Researcher: A phenylalanine juts from a strand at this site on a putative pterin-4-alpha-carbinolamine dehydratase from Actinomycetes.

The target sequence is: MPAGWTESERPSLLHRRFEFDDYDETRRFLAFLESLSKELGLYPDLSFARTHVRVTVHGPDGGAVGAEEREFAARAGAFSSKEVV

The starting antibody Fv is: VH: EVQLQESGPSLVKPSQTLSLTCSVTGDFIRIDDWSWIRKFPGNKLEYMGYIDYDGDTYYHPSLKSRISITRDTSKNQHYLQLSSVTTEDTATYYCANYILKYWGEGTLVTVSA VL: DIVLTQSPATLSVTPGDSVSLSCRASQSVGIFLHWYQQKSHESPRLLIKYAVARLSGIPSRFSGSGSGTDFTLSINSVETEDFGMYFCQQAGTLDYTFGGGTKLEIK

Structure prediction before any mutation:
Amino acid sequence: MPAGWTESERPSLLHRRFEFDDYDETRRFLAFLESLSKELGLYPDLSFARTHVRVTVHGPDGGAVGAEEREFAARAGAFSSKEVV
Amino acid sequence: EVQLQESGPSLVKPSQTLSLTCSVTGDFIRIDDWSWIRKFPGNKLEYMGYIDYDGDTYYHPSLKSRISITRDTSKNQHYLQLSSVTTEDTATYYCANYILKYWGEGTLVTVSA
Amino acid sequence: DIVLTQSPATLSVTPGDSVSLSCRASQSVGIFLHWYQQKSHESPRLLIKYAVARLSGIPSRFSGSGSGTDFTLSINSVETEDFGMYFCQQAGTLDYTFGGGTKLEIK
Repeated sequence: MPAGWTESERPSLLHRRFEFDDYDETRRFLAFLESLSKELGLYPDLSFARTHVRVTVHGPDGGAVGAEEREFAARAGAFSSKEVV
Repeated sequence: EVQLQESGPSLVKPSQTLSLTCSVTGDFIRIDDWSWIRKFPGNKLEYMGYIDYDGDTYYHPSLKSRISITRDTSKNQHYLQLSSVTTEDTATYYCANYILKYWGEGTLVTVSA
Repeated sequence: DIVLTQSPATLSVTPGDSVSLSCRASQSVGIFLHWYQQKSHESPRLLIKYAVARLSGIPSRFSGSGSGTDFTLSINSVETEDFGMYFCQQAGTLDYTFGGGTKLEIK
């Protein structure tokens, strides 16, 4: 399980809330996720406000979270801005 | 599967507070966000706001002074309150999850004297 | 607020025709645009999220394309159950907005 993520089994998903200092950082992260989604072909559900983004990565077609979803989670977590716990 | 059901009065008088309940049942994730949307006569849809898993809310700026979204996690319910209503608030009100994949059936609320 | 302009307002077609519905945003929303179908007396149904990602259970005749300001929902070989309203919705800003809709009706 990638660091900072919560894993659910029913339904199978990974979830994480990312915190940012301001809206500009939040928008930079959303743009990063857009690029990551295009690269990996995965489109997690996003909920965002001015200073946070919640990312929910579902398994394919309601199935189990696998290696591709975990790769998305790991690369999202590696975003180089400040990390908020 | 997830099921959402709106409930509350279908008629509200001007200046009063519109209050609706959304009940969520079935197989749903407790970390989802829960939204309210309304559809005016003439097929115009307006996103009203949401409450997230942590209890944080977002409200559309046009409603921010009049709207409150709250929840009771033990009952799997979330609530809409819209104060100081006018006839312009007459609409069908829906609850949904954040990405608007699961929608309730909608409830028509008429604001009339 | 970001204004979403859908065109045409009405499409009259025969089942089997292929159609494209347009949604244009007044400013860029990246890929943060979603497409919904709403039939008479039903709640909206999400078809496509993030401009291109078709939801599970949505027929493959539906597809989405575009990014930034110009978006298209395509229906290849319209079926009788496809008639109804189609809305786009942007989630690229906190002030989410919907387009005015396109009515797909039988000719």

How do they meet?

Modeller: The light chain covers that residue, F48, along with the target's Y43 and L46. The heavy chain brings aspartates to the target's R17 and R54. Numbering is sequential along each chain. Every structure and effect here is a model's prediction, untested by experiment.

Researcher: What does light T to I at position 93 do?

Modeller: It is predicted to bind better and becomes the parent. This CDR-L3 residue grazes the target's Y23 and F48 before and after, and now also R27. Neighbouring light L94 gains a backbone hydrogen bond to Y23. Isoleucine may suit these aromatic surroundings better than polar threonine.

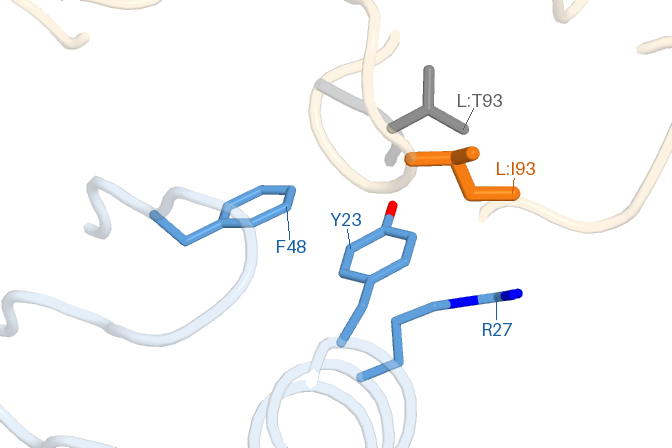
Light T to I at position 93 near Y23, R27 and F48, with the old side chain gray, the new orange and target residues blue. Throughout, dashed lines are the polar contacts of just the one model drawn; only those that persist from model to model count as bonds in the text.

Researcher: Next, heavy D to Y at position 52, light G to F at 30 and light I to L at 93?

Modeller: A large predicted loss, so the parent stays. Heavy 52 trades its salt bridge with the target's R17 for slight contact with R54, and hydrogen bonds to S47 and F48 disappear nearby. Light L93 packs more closely and light F30 makes little contact. No single swap can be blamed.

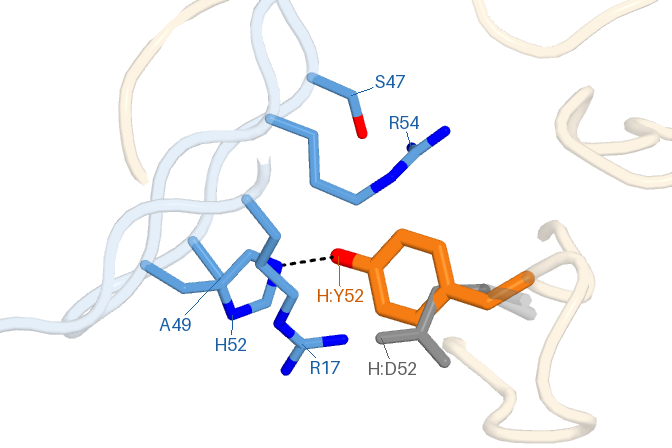
Heavy D to Y at position 52, with target R17, H52 and R54.

Researcher: And light V to S at position 52?

Modeller: That is predicted to bind much more weakly and is dropped. Valine in CDR-L2 rests against the target's Y43, while serine makes no lasting contact. The ring probably needs a nonpolar neighbour here.

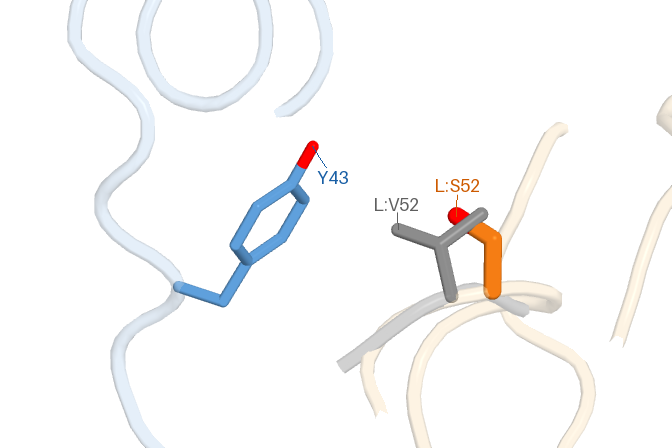
Light V to S at position 52, with target Y43.

Researcher: What about light L to V at position 94?

Modeller: It is predicted to be very damaging, and leucine stays. Leucine lies against the target's Y23, F48, A49 and R50, with its backbone hydrogen bonded to Y23. Valine keeps only F48 and A49, apparently too short to span the patch.

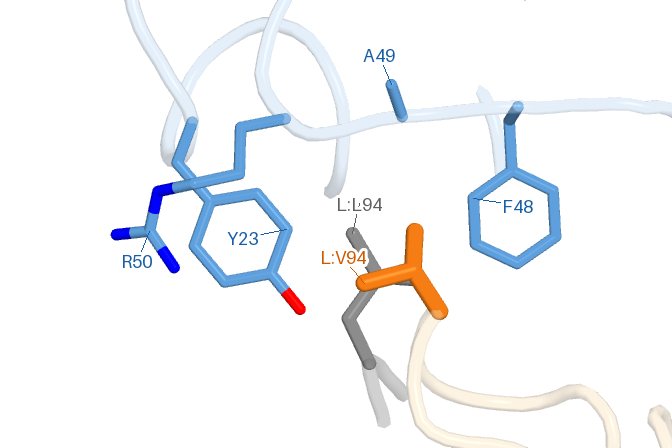
Light L to V at position 94, with target Y23, F48, A49 and R50.

Researcher: How does heavy K to R at position 101 fare?

Modeller: Predicted binding is about unchanged, so it is not kept. Lysine in CDR-H3 has no stable contact, whereas arginine forms a salt bridge with the target's D45. A new ion pair need not pay, perhaps because both charges must shed water.

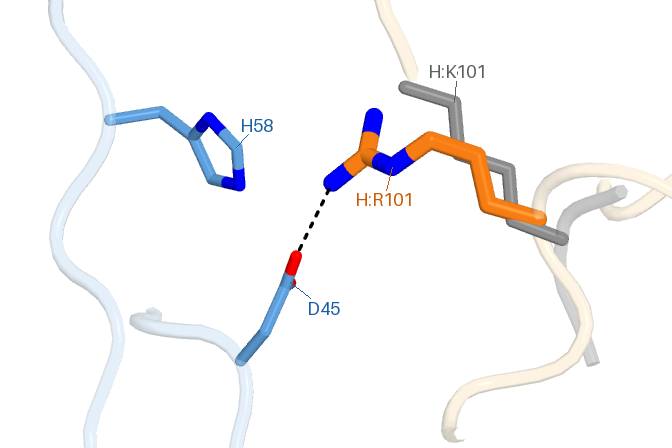
Heavy K to R at position 101, with target D45 and H58.

Researcher: Suppose that swap comes with heavy Y to G at position 98, light G to S at 92 and light Y to R at 96?

Modeller: The set is predicted to be advantageous and becomes the parent. Light R96 still lies against the target's F48, as tyrosine does, and adds a hydrogen bond to its backbone. Heavy R101 pairs with D45, and light S92 only brushes F48. Heavy 98 gives up its packing along D45, L46 and S47, and heavy D52 loses its bridge to R17. The credit belongs to the combination.

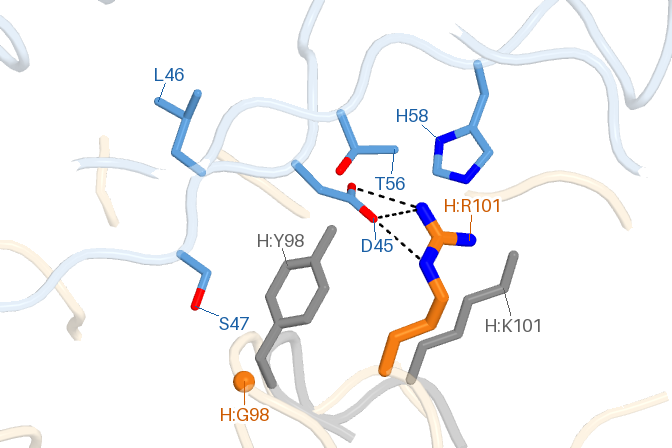
Heavy Y to G at position 98 and K to R at 101, with target D45, L46, S47 and H58.

Researcher: Then heavy Y to E at position 50?

Modeller: It is predicted to be tolerated, leaving the parent in place. This CDR-H2 position exchanges packing on the target's A49 for a glancing contact with F48, while heavy D52 regains R17. The ring seems dispensable.

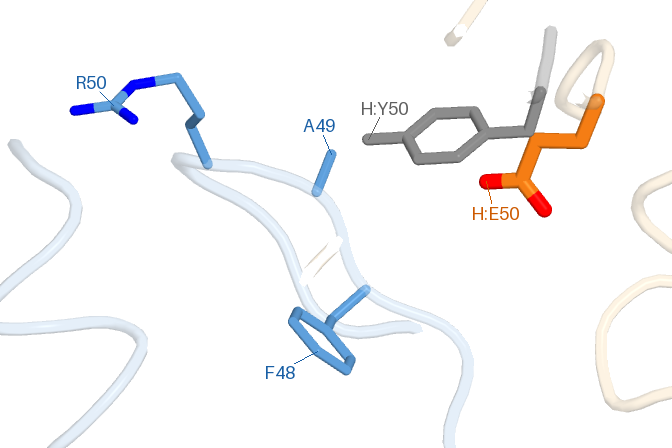
Heavy Y to E at position 50, with target F48, A49 and R50.

Researcher: What of heavy G to S at position 98, light Y to R at 50 and light S to N at 92?

Modeller: Together they are predicted to bind far worse and are discarded. Light R50 keeps tyrosine's packing on the target's Y43 and L46, but hydrogen bonds to S37 and the P44 backbone instead of the L46 backbone. The other swaps stay at the fringe of contact. Losing the ring may matter, though this round cannot isolate it.

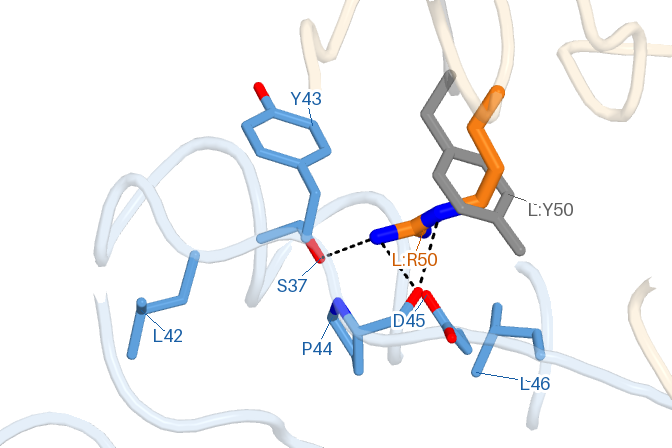
Light Y to R at position 50, with target S37, Y43, P44 and L46.

Researcher: Now heavy Y to D at position 53, with light G to S at 30, L to F at 94 and R to I at 96?

Modeller: The predicted loss is large, and the parent stands. Light F94 retains only the target's R50, and light I96 lets go of F48. Heavy 53 trades packing on R17 for a salt bridge with R54, while light 30 still skims E34. The loosened CDR-L3 grip is a plausible cause.

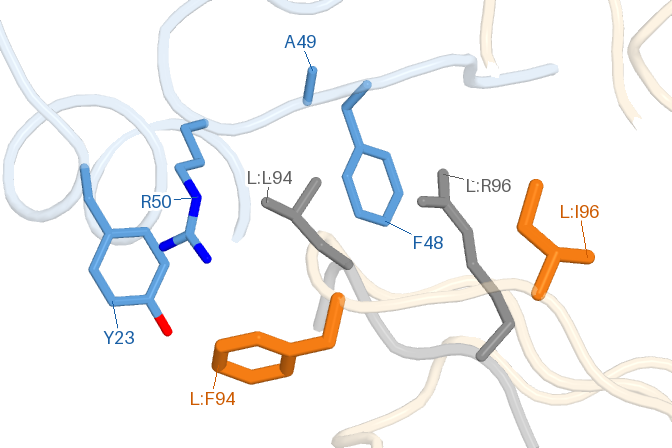
Light L to F at position 94 and R to I at 96, with target Y23, F48, A49 and R50.

Researcher: And heavy D to E at position 33, with light A to S at 91 and R to K at 96?

Modeller: The prediction is neutral, so none is retained. The longer heavy E33 keeps the hydrogen bond to the target's S47, adds one to H52 and pairs with R54. Light K96 loses F48, which light 91 still only grazes. These changes may cancel.

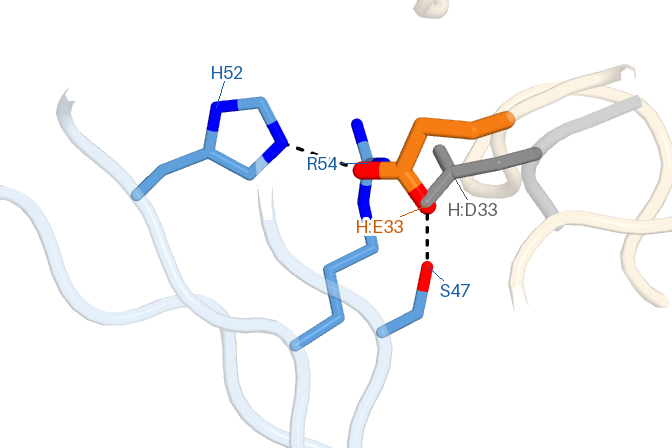
Heavy D to E at position 33, with target S47, H52 and R54.

Researcher: How about heavy W to D at position 34, with light G to R at 30 and L to H at 55?

Modeller: They are predicted to bind more tightly and form the new parent. Where glycine scarcely meets the target's helix, light R30 rests on A31 and forms a salt bridge with E34. The other positions make no sustained contact before or after. The binder also shifts, and heavy D27 pairs with the target's R10, so light R30 cannot take sole credit.

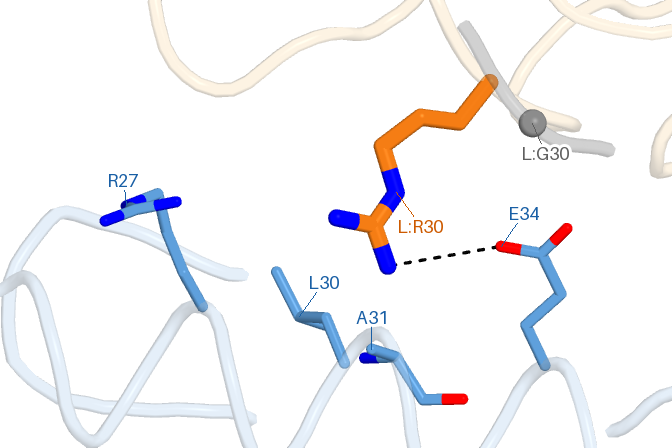
Light G to R at position 30, with target L30, A31 and E34.

Researcher: What happens with light I to V at position 93?

Modeller: It is predicted to be tolerated, without displacing the parent. Isoleucine by now packs against the target's Y23, F48 and A49, and valine loses all of that. The contacts do not explain the unchanged outcome.

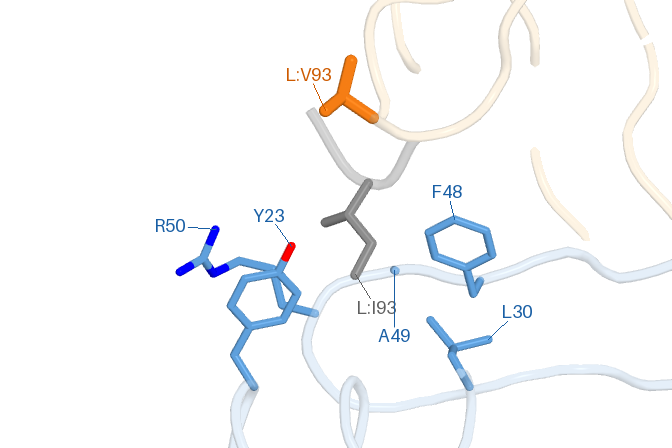
Light I to V at position 93, with target Y23, F48 and A49.

Researcher: Consider heavy D to S at position 32, heavy R to K at 101 and light K to E at 49.

Modeller: This is predicted to be severely damaging and is set aside. Light K49, a framework residue, pairs with the target's D45, packs on Y43 and hydrogen bonds to its backbone. Glutamate loses these and faces D45 with a like charge, the likeliest problem. Heavy S32 removes a similar repulsion, and heavy K101 keeps D45 but loses H58.

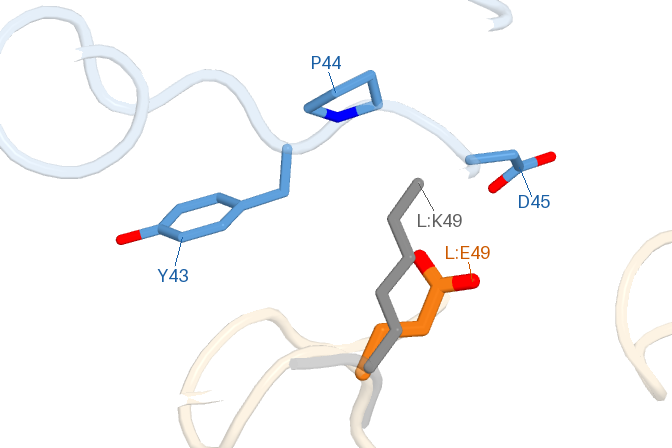
Light K to E at position 49, with target Y43, P44 and D45.

Researcher: And heavy D to N at position 32, with light R to V at 30 and I to N at 93?

Modeller: They are predicted to bind worse, so the parent holds. Heavy N32 removes the like charge beside the target's D45, but light V30 gives up the E34 salt bridge and light N93 only brushes Y23 and F48. The losses presumably outweigh the relief.

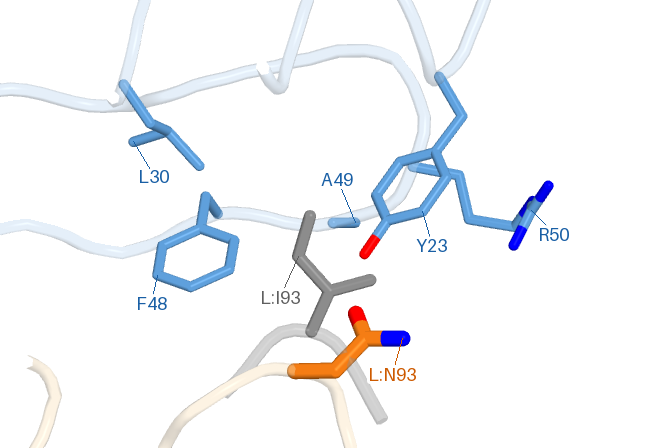
Light I to N at position 93, with target Y23, F48 and A49.

Researcher: What does heavy F to Y at position 28 do?

Modeller: No real change is predicted, and phenylalanine stays. Either ring in CDR-H1 just skirts the target's P11, and the added hydroxyl finds no target partner.

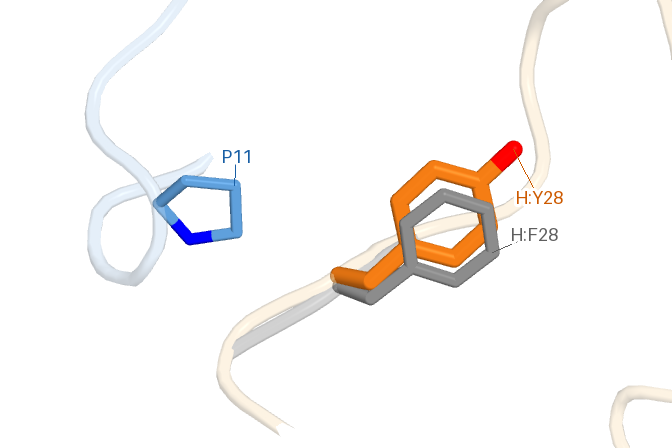
Heavy F to Y at position 28, with target P11.

Researcher: Which design comes out best?

Modeller: The current parent, predicted to bind far better than the start, with a confidently modelled interface. It carries heavy D34, G98 and R101, and light R30, H55, S92, I93 and R96.

Its sequence is: VH: EVQLQESGPSLVKPSQTLSLTCSVTGDFIRIDDDSWIRKFPGNKLEYMGYIDYDGDTYYHPSLKSRISITRDTSKNQHYLQLSSVTTEDTATYYCANGILRYWGEGTLVTVSA VL: DIVLTQSPATLSVTPGDSVSLSCRASQSVRIFLHWYQQKSHESPRLLIKYAVARHSGIPSRFSGSGSGTDFTLSINSVETEDFGMYFCQQASILDRTFGGGTKLEIK

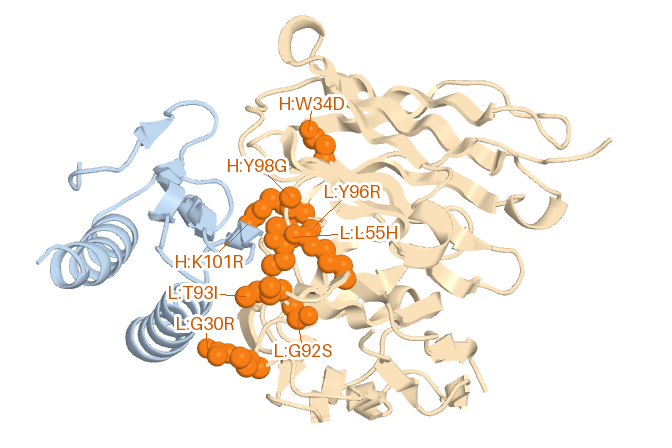
The final complex, with the target pale blue, the binder pale orange and side chains that differ from the start as orange spheres.

Researcher: So what does this target want?

Modeller: The predictions favor nonpolar cover for its aromatic residues. Single swaps support valine at light 52 against Y43, leucine at light 94 by Y23 and F48, and isoleucine or valine at light 93. Avoid serine at light 52 and shortening light 94.

Less certainly, from grouped swaps and modelled contacts, they favor tyrosine at light 50 over Y43 and L46, and complementary charges: light K49 and heavy R101 at D45, light R30 at E34, heavy D27 at R10, and heavy D54 at R17 and R54. Avoid an acid at light 49, and do not expect every added salt bridge to help.